# Fitting a nanobody to the strands of an SRPBCC protein

How do you grip a surface where charged, polar and greasy side chains sit side by side? Polar groups need partners to replace the water they lose, while hydrocarbon needs close cover. That is the problem posed by this site, made mostly of strands, on an SRPBCC family protein from Chloroflexota.

Here is the target: MATLSGTTLINKPVDMVFSFITNAENHKAWQPMLKEAKVTPPGPIGVGSTYIYTTEVMGRRIETKMQVSRFEQNCLWAFKTIGVPQPVETVYAFQPEANATRLTITMEVPAGAYPAAAEAMIKQQMQKSLEDQGKQLKSILEK

And here is our starting nanobody: EVQLVESGGGVVQPGGSLRLSCVASRITVSTRSMAWYRQTPGNQRDWLATIFSKGYTYYADSVKGRFTVSRDNAKNTVYLQMNSLRPEDTALYYCRDQYDGYWGQGTLVTVSS

The two are predicted to dock like this:
Amino acid sequence: MATLSGTTLINKPVDMVFSFITNAENHKAWQPMLKEAKVTPPGPIGVGSTYIYTTEVMGRRIETKMQVSRFEQNCLWAFKTIGVPQPVETVYAFQPEANATRLTITMEVPAGAYPAAAEAMIKQQMQKSLEDQGKQLKSILEK
Amino acid sequence: EVQLVESGGGVVQPGGSLRLSCVASRITVSTRSMAWYRQTPGNQRDWLATIFSKGYTYYADSVKGRFTVSRDNAKNTVYLQMNSLRPEDTALYYCRDQYDGYWGQGTLVTVSS
Repeated sequence: MATLSGTTLINKPVDMVFSFITNAENHKAWQPMLKEAKVTPPGPIGVGSTYIYTTEVMGRRIETKMQVSRFEQNCLWAFKTIGVPQPVETVYAFQPEANATRLTITMEVPAGAYPAAAEAMIKQQMQKSLEDQGKQLKSILEK
Repeated sequence: EVQLVESGGGVVQPGGSLRLSCVASRITVSTRSMAWYRQTPGNQRDWLATIFSKGYTYYADSVKGRFTVSRDNAKNTVYLQMNSLRPEDTALYYCRDQYDGYWGQGTLVTVSS
């Protein structure tokens, strides 16, 4: 089990940041390979809500499903990939600080999720991806 | 009306420990995220630690490994165990209900030799 995390201070209120990040309609704005995102069932997000992503890789469309595993309005949003042998859980934690939001993105990677020979390089790439996501979200939300 | 009452502050030497308590009324601490903040004069309240309704905990980098947030659901109380205290930990410490945004009145911690 490995835990990777990145923290970003976004100078916007927590309800705005949380609402933007959890709304599937916004996900294409900061995830450039994403062609389509939808959530089922429709309505308010909660534990059990499923995000369905369509990405295009090498000209092929790949569908990925992530199910919400933890949820507290304006505080916590977490999800796991569905249909894989060793799902990675991604956790977004939101802490208000004055009129800003301290956003922590955490990935919990189970042992054996990646080949041992490549594990260190994959962890480094995942860490950089977390930090880049935080910077992208800060840039978008503060505009 | 919701009340959050912090206690356990005091004067302690560097390297010492203190345990803060936050007793809640008119809300149930186990049903929402509860957090600890601290404030020094002239500055905003800085987030330190959160315990989520399901028991998960998160910490600011400045206190990770030294501070522990916990709760006792039967007493409707949230705790902050502070170890290895430093002079820079001197502050007014607040409990906050992260769901509705209620604050306590604060308890003063002074770390000095």

Numbering runs sequentially along each chain, with no antibody scheme. Every structure and binding effect we discuss comes from computation, not measurement.

At the outset, the binder's Ser33 and Ser53 hydrogen-bond to the target's Glu72, and its Trp47, Thr50 and Gln98 to the target's Gln95. Three aromatic CDR2 residues, Phe52, Tyr56 and Tyr58, lie against the strands. Each step modifies the current lead, our best design so far.

## Y58K

We begin with Y58K, and the result is a large predicted loss in binding relative to the starting design. Tyr58 rests on the target's Ala93 and Thr104; with lysine, no reliable complex emerges. Presumably a charged amine suits this uncharged patch poorly. We keep tyrosine.

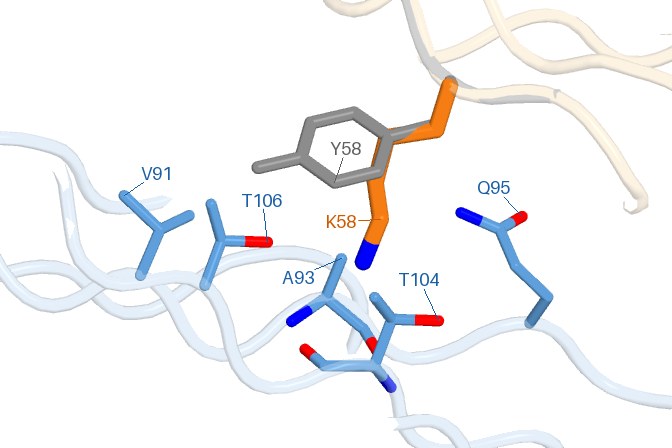
Y58K laid onto the earlier pose near target Val91, Ala93, Gln95, Thr104 and Thr106, with the old side chain gray, the new orange and target residues blue. Here and below, any dashes link polar atoms that lie close in one sampled model; the description keeps to bonds found in a majority of the models.

## R32S, F52L and Y58F

When R32S, F52L and Y58F are introduced together, the predicted complex is far weaker. Arg32 in CDR1 only grazes the target's Glu72, but Phe52 covers Glu72, Cys75 and Leu76, and Tyr58 covers Ala93 and Thor104's patch. The variant cannot be placed with confidence. Losing the ring at 52 may matter, but we cannot single out one substitution, and we keep none.

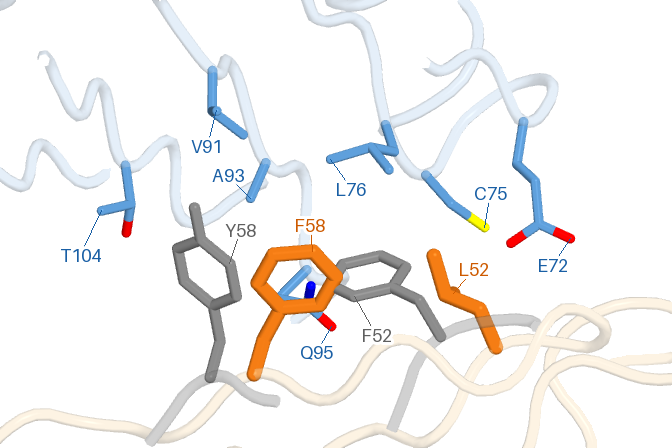
Y58F and F52L beside target Glu72, Cys75, Leu76, Val91, Ala93, Gln95 and Thr104.

## S53A, Y56W and Y99R

Our note on S53A, Y56W and Y99R reads: probably a better binder, by prediction. Ala53 gives up serine's side-chain hydrogen bond to the target's Glu72 but retains the backbone one. The larger Trp56 reaches Leu76 as well as Arg70. Position 99, in CDR3, has no lasting contact before or after, and the binder's Gln98 stops resting on the target's Pro96. This step cannot apportion credit; all three enter the current lead.

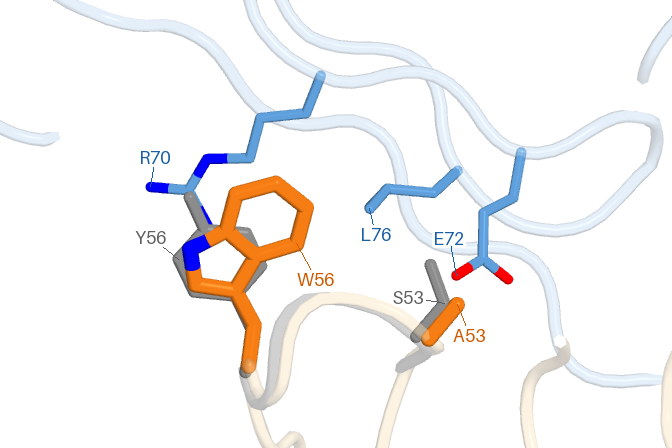
Y56W and S53A beside target Arg70, Glu72 and Leu76.

## F52Y

F52Y, applied to this binder, yields a tighter predicted complex. The ring still lies against the target's Glu72, Cys75 and Leu76, and the residue now hydrogen-bonds to Gln95, although the binder's Thr50 loses its packing there. The added hydroxyl seems to find a polar partner while leaving the ring's fit intact. Tyr52 is carried forward.

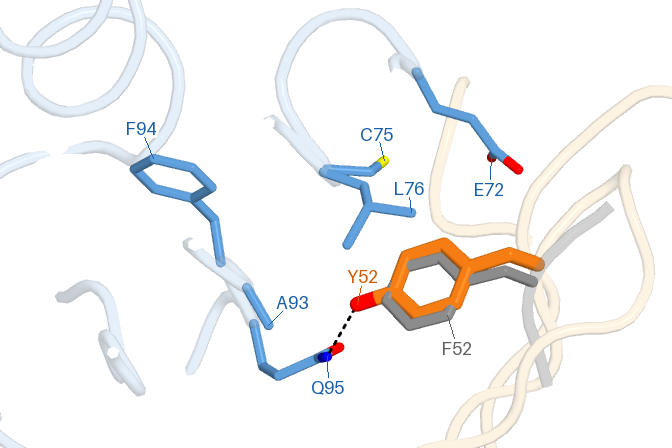
F52Y beside target Glu72, Cys75, Leu76, Ala93, Phe94 and Gln95.

## W56Y

As a result of W56Y, predicted affinity decreases. Tyrosine still meets the target's Arg70 but no longer reaches Leu76. This reversal isolates one of our three earlier substitutions, and suggests that the broader indole helps by covering the leucine. Trp56 stays.

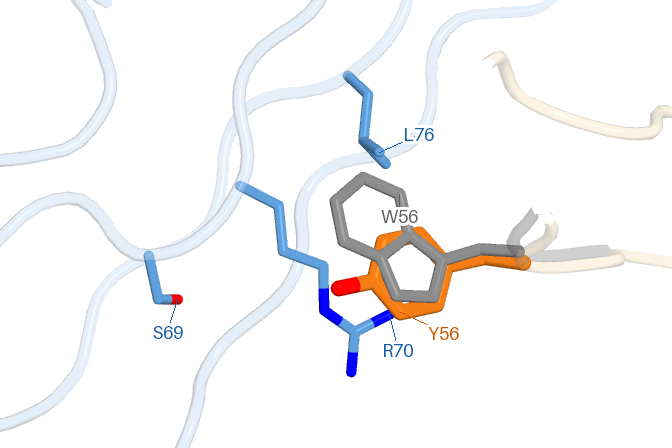
W56Y beside target Ser69, Arg70 and Leu76.

## R96P

What R96P produces is much weaker predicted binding. The binder's Arg96, at the base of CDR3, lies against the target's Pro96; the matching numbers are a coincidence. The variant has no dependable pose. Proline removes both a long side chain and a backbone hydrogen-bond donor, and either could matter. We retain arginine.

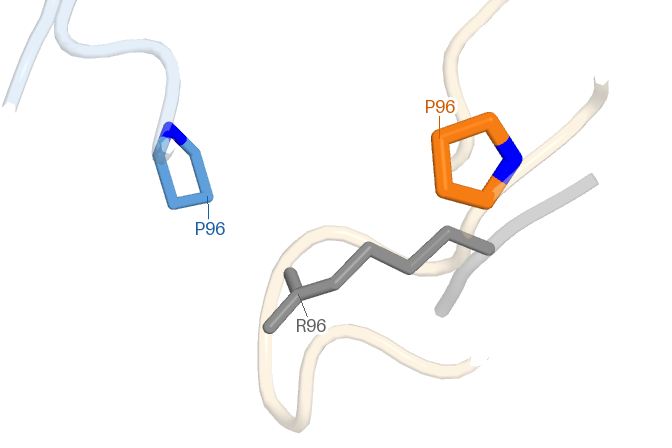
R96P beside target Pro96.

## R32T, K54P and W56E

Next we examine R32T, K54P and W56E together, and predicted binding falls far below that of the current lead. Thr32, like arginine, only brushes the target's Glu72. Position 54 in CDR2 trades a glancing contact with Glu72 for packing on Arg70 and Leu76. Glu56 forms a salt bridge with Arg70 but loses Leu76. Meanwhile, the binder's Tyr52 leaves Glu72, gaining contact with Ala93 and a hydrogen bond to the backbone of Phe94.

So new contacts, even a salt bridge, do not guarantee a better prediction. The lost indole may contribute, but the causes are entangled. We discard all three.

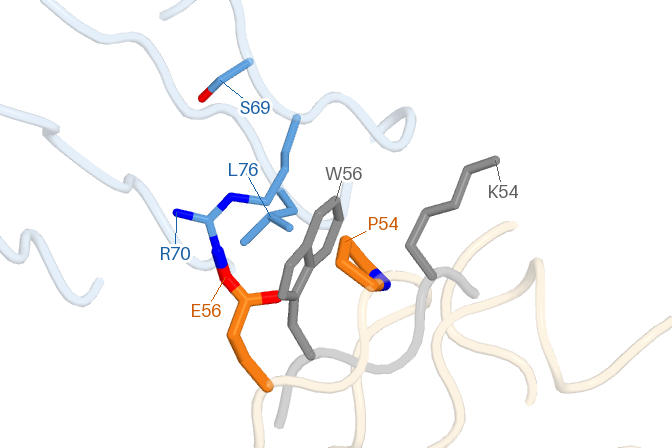
W56E and K54P beside target Ser69, Arg70 and Leu76.

## Q98N

With Q98N in CDR3, the modelled complex is weaker. Gln98 hydrogen-bonds to the target's Gln95, whereas asparagine rests against Pro96 instead. The amide is the same, but one methylene shorter it apparently cannot reach its partner. Glutamine stays.

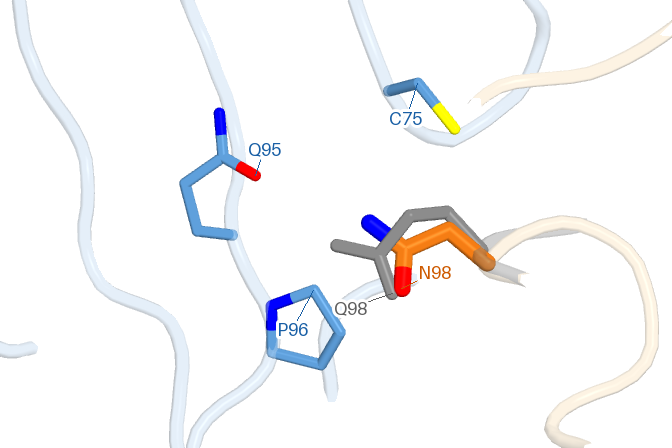
Q98N beside target Cys75, Gln95 and Pro96.

## R96Q

R96Q is predicted to be a much worse binder. Arginine's contact with the target's Pro96 gives way to an uncertain pose. Glutamine has a normal backbone, so proline's rigidity cannot be the whole story here. Something about arginine itself seems to count, and we keep it.

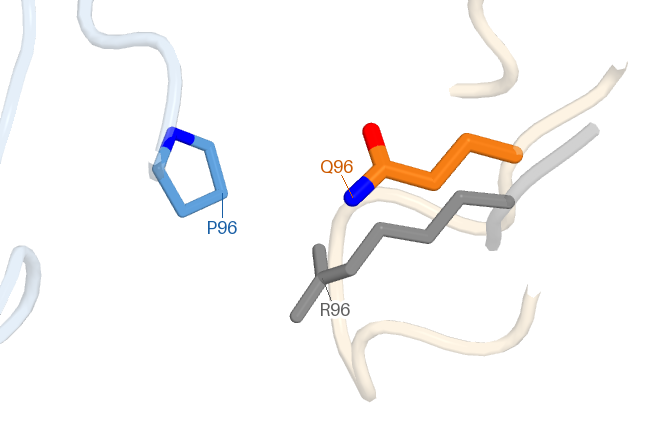
R96Q beside target Pro96.

## Y58L

Y58L yields a binder predicted to hold the target more tightly. In the current lead, Tyr58 packs against the target's Val91 and Ala93; leucine makes only light contact with Ala93, Gln95 and Thr104. These contacts do not explain the gain. Recalling lysine, we might infer that a compact, nonpolar side chain sits more comfortably here. Leu58 joins the current lead.

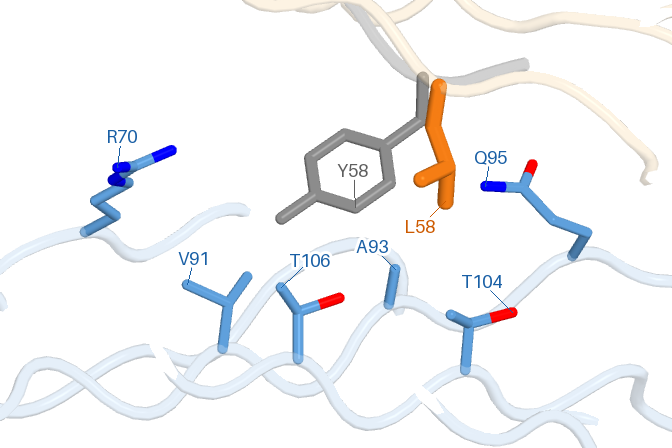
Y58L beside target Arg70, Val91, Ala93, Gln95, Thr104 and Thr106.

## S33R

With S33R, predicted affinity drops sharply. Ser33 in CDR1 hydrogen-bonds to the target's Glu72 through both backbone and side chain. Arginine might seem a natural partner for glutamate, yet no convincing pose is found. It is probably too bulky for this close approach, and serine stays.

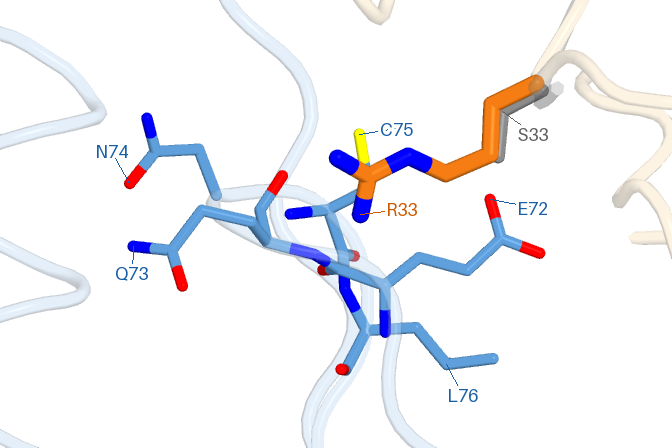
S33R laid onto the earlier pose near target Glu72, Gln73, Asn74, Cys75 and Leu76.

## A53S

What A53S produces is essentially unaltered predicted binding. Serine restores a side-chain hydrogen bond to the target's Glu72, alongside the backbone bond both residues make. Perhaps that extra bond only repays the cost of shedding water. The current lead keeps Ala53.

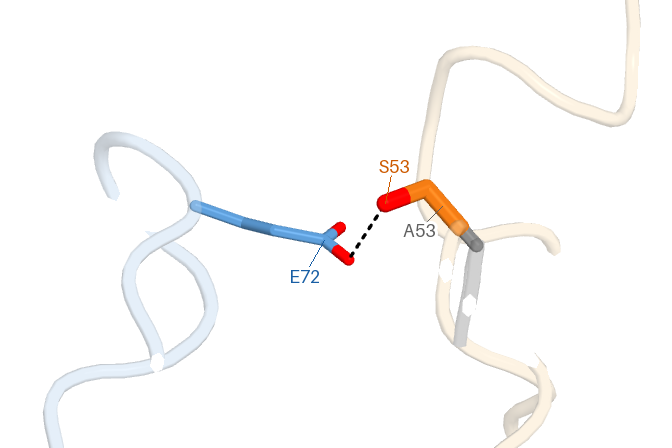
A53S beside target Glu72.

## Y52R

For Y52R, the result is a large predicted loss of binding. Tyr52 covers the target's Glu72, Cys75 and Leu76 and bonds to Gln95; with arginine, the pose is unresolved. A flexible, charged chain probably cannot replace a flat ring over cysteine and leucine, even with a glutamate nearby. We keep tyrosine.

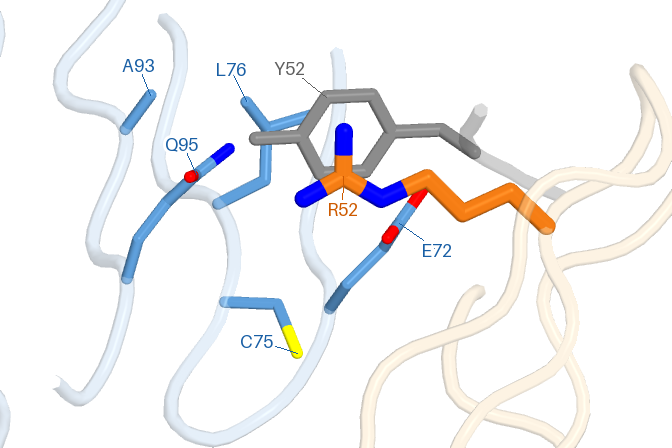
Y52R beside target Glu72, Cys75, Leu76, Ala93 and Gln95.

## S33N

When S33N is introduced, the predicted complex is far weaker. Serine's paired hydrogen bonds to the target's Glu72 give way to a model we cannot trust. Asparagine can donate hydrogen bonds too, so this result and arginine's together point to a need for small size or serine's particular geometry. Ser33 remains.

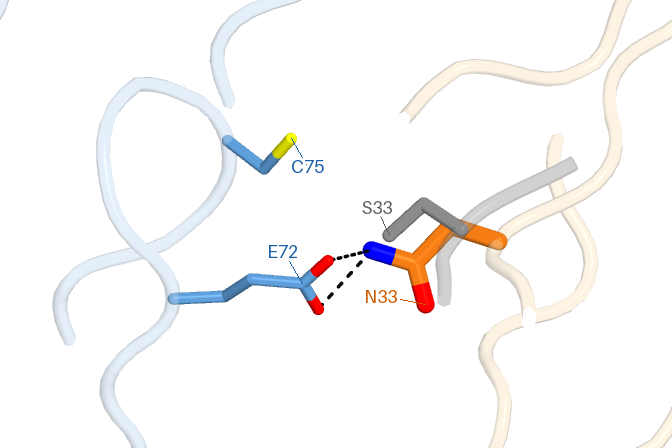
S33N beside target Glu72 and Cys75.

## R32S, T50E and R96K

The combination R32S, T50E and R96K is expected to bind far worse. In the current lead, Arg32 and Arg96 only skim the target's Glu72 and Pro96, respectively, while Thr50 in CDR2 hydrogen-bonds to Gln95. The variant has no credible pose. Glutamate could disturb that bond, and lysine may be no stand-in for arginine, but neither is tested alone. None is carried forward.

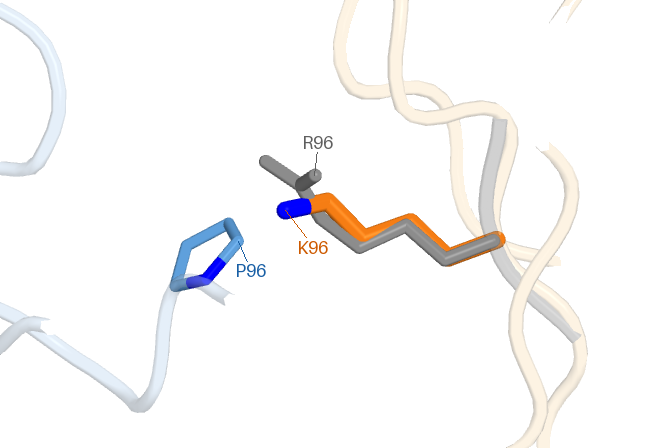
R96K laid onto the earlier pose near target Pro96.

## What this target wants

Our best design carries F52Y, S53A, Y56W, Y58L and Y99R. It has a confidently modelled interface and is predicted to bind far better than the start.

Its sequence is: EVQLVESGGGVVQPGGSLRLSCVASRITVSTRSMAWYRQTPGNQRDWLATIYAKGWTLYADSVKGRFTVSRDNAKNTVYLQMNSLRPEDTALYYCRDQRDGYWGQGTLVTVSS

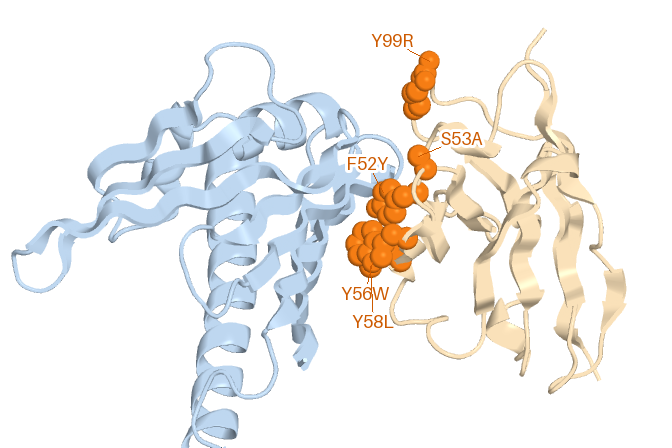
The whole final complex, with the target pale blue, the binder pale orange and side chains that differ from the start as orange spheres.

The predictions favor hydrogen bonds of the right reach around two target residues. Glu72 takes the binder's small Ser33 and the backbone of position 53, where alanine and serine serve about equally. Gln95 takes Trp47, Thr50, Tyr52 and the full length of Gln98.

They also favor aromatic cover for the target's Leu76, from tyrosine at 52 and tryptophan at 56, with the smaller leucine at 58. The binder's framework completes the interface, though we never vary it: Tyr37 meets the target's Pro96, Trp47 meets Glu97 and Arg102, and Gln44 meets Ala98. The binder's Asp46 remains near the like-charged Glu97.

On these predictions, avoid enlarging Ser33, shortening Gln98, shrinking Trp56, or placing positive charge at 52 or 58. Keep the binder's Arg96 too: its light contact does not explain its apparent importance, but every variant replacing it is predicted to bind far worse.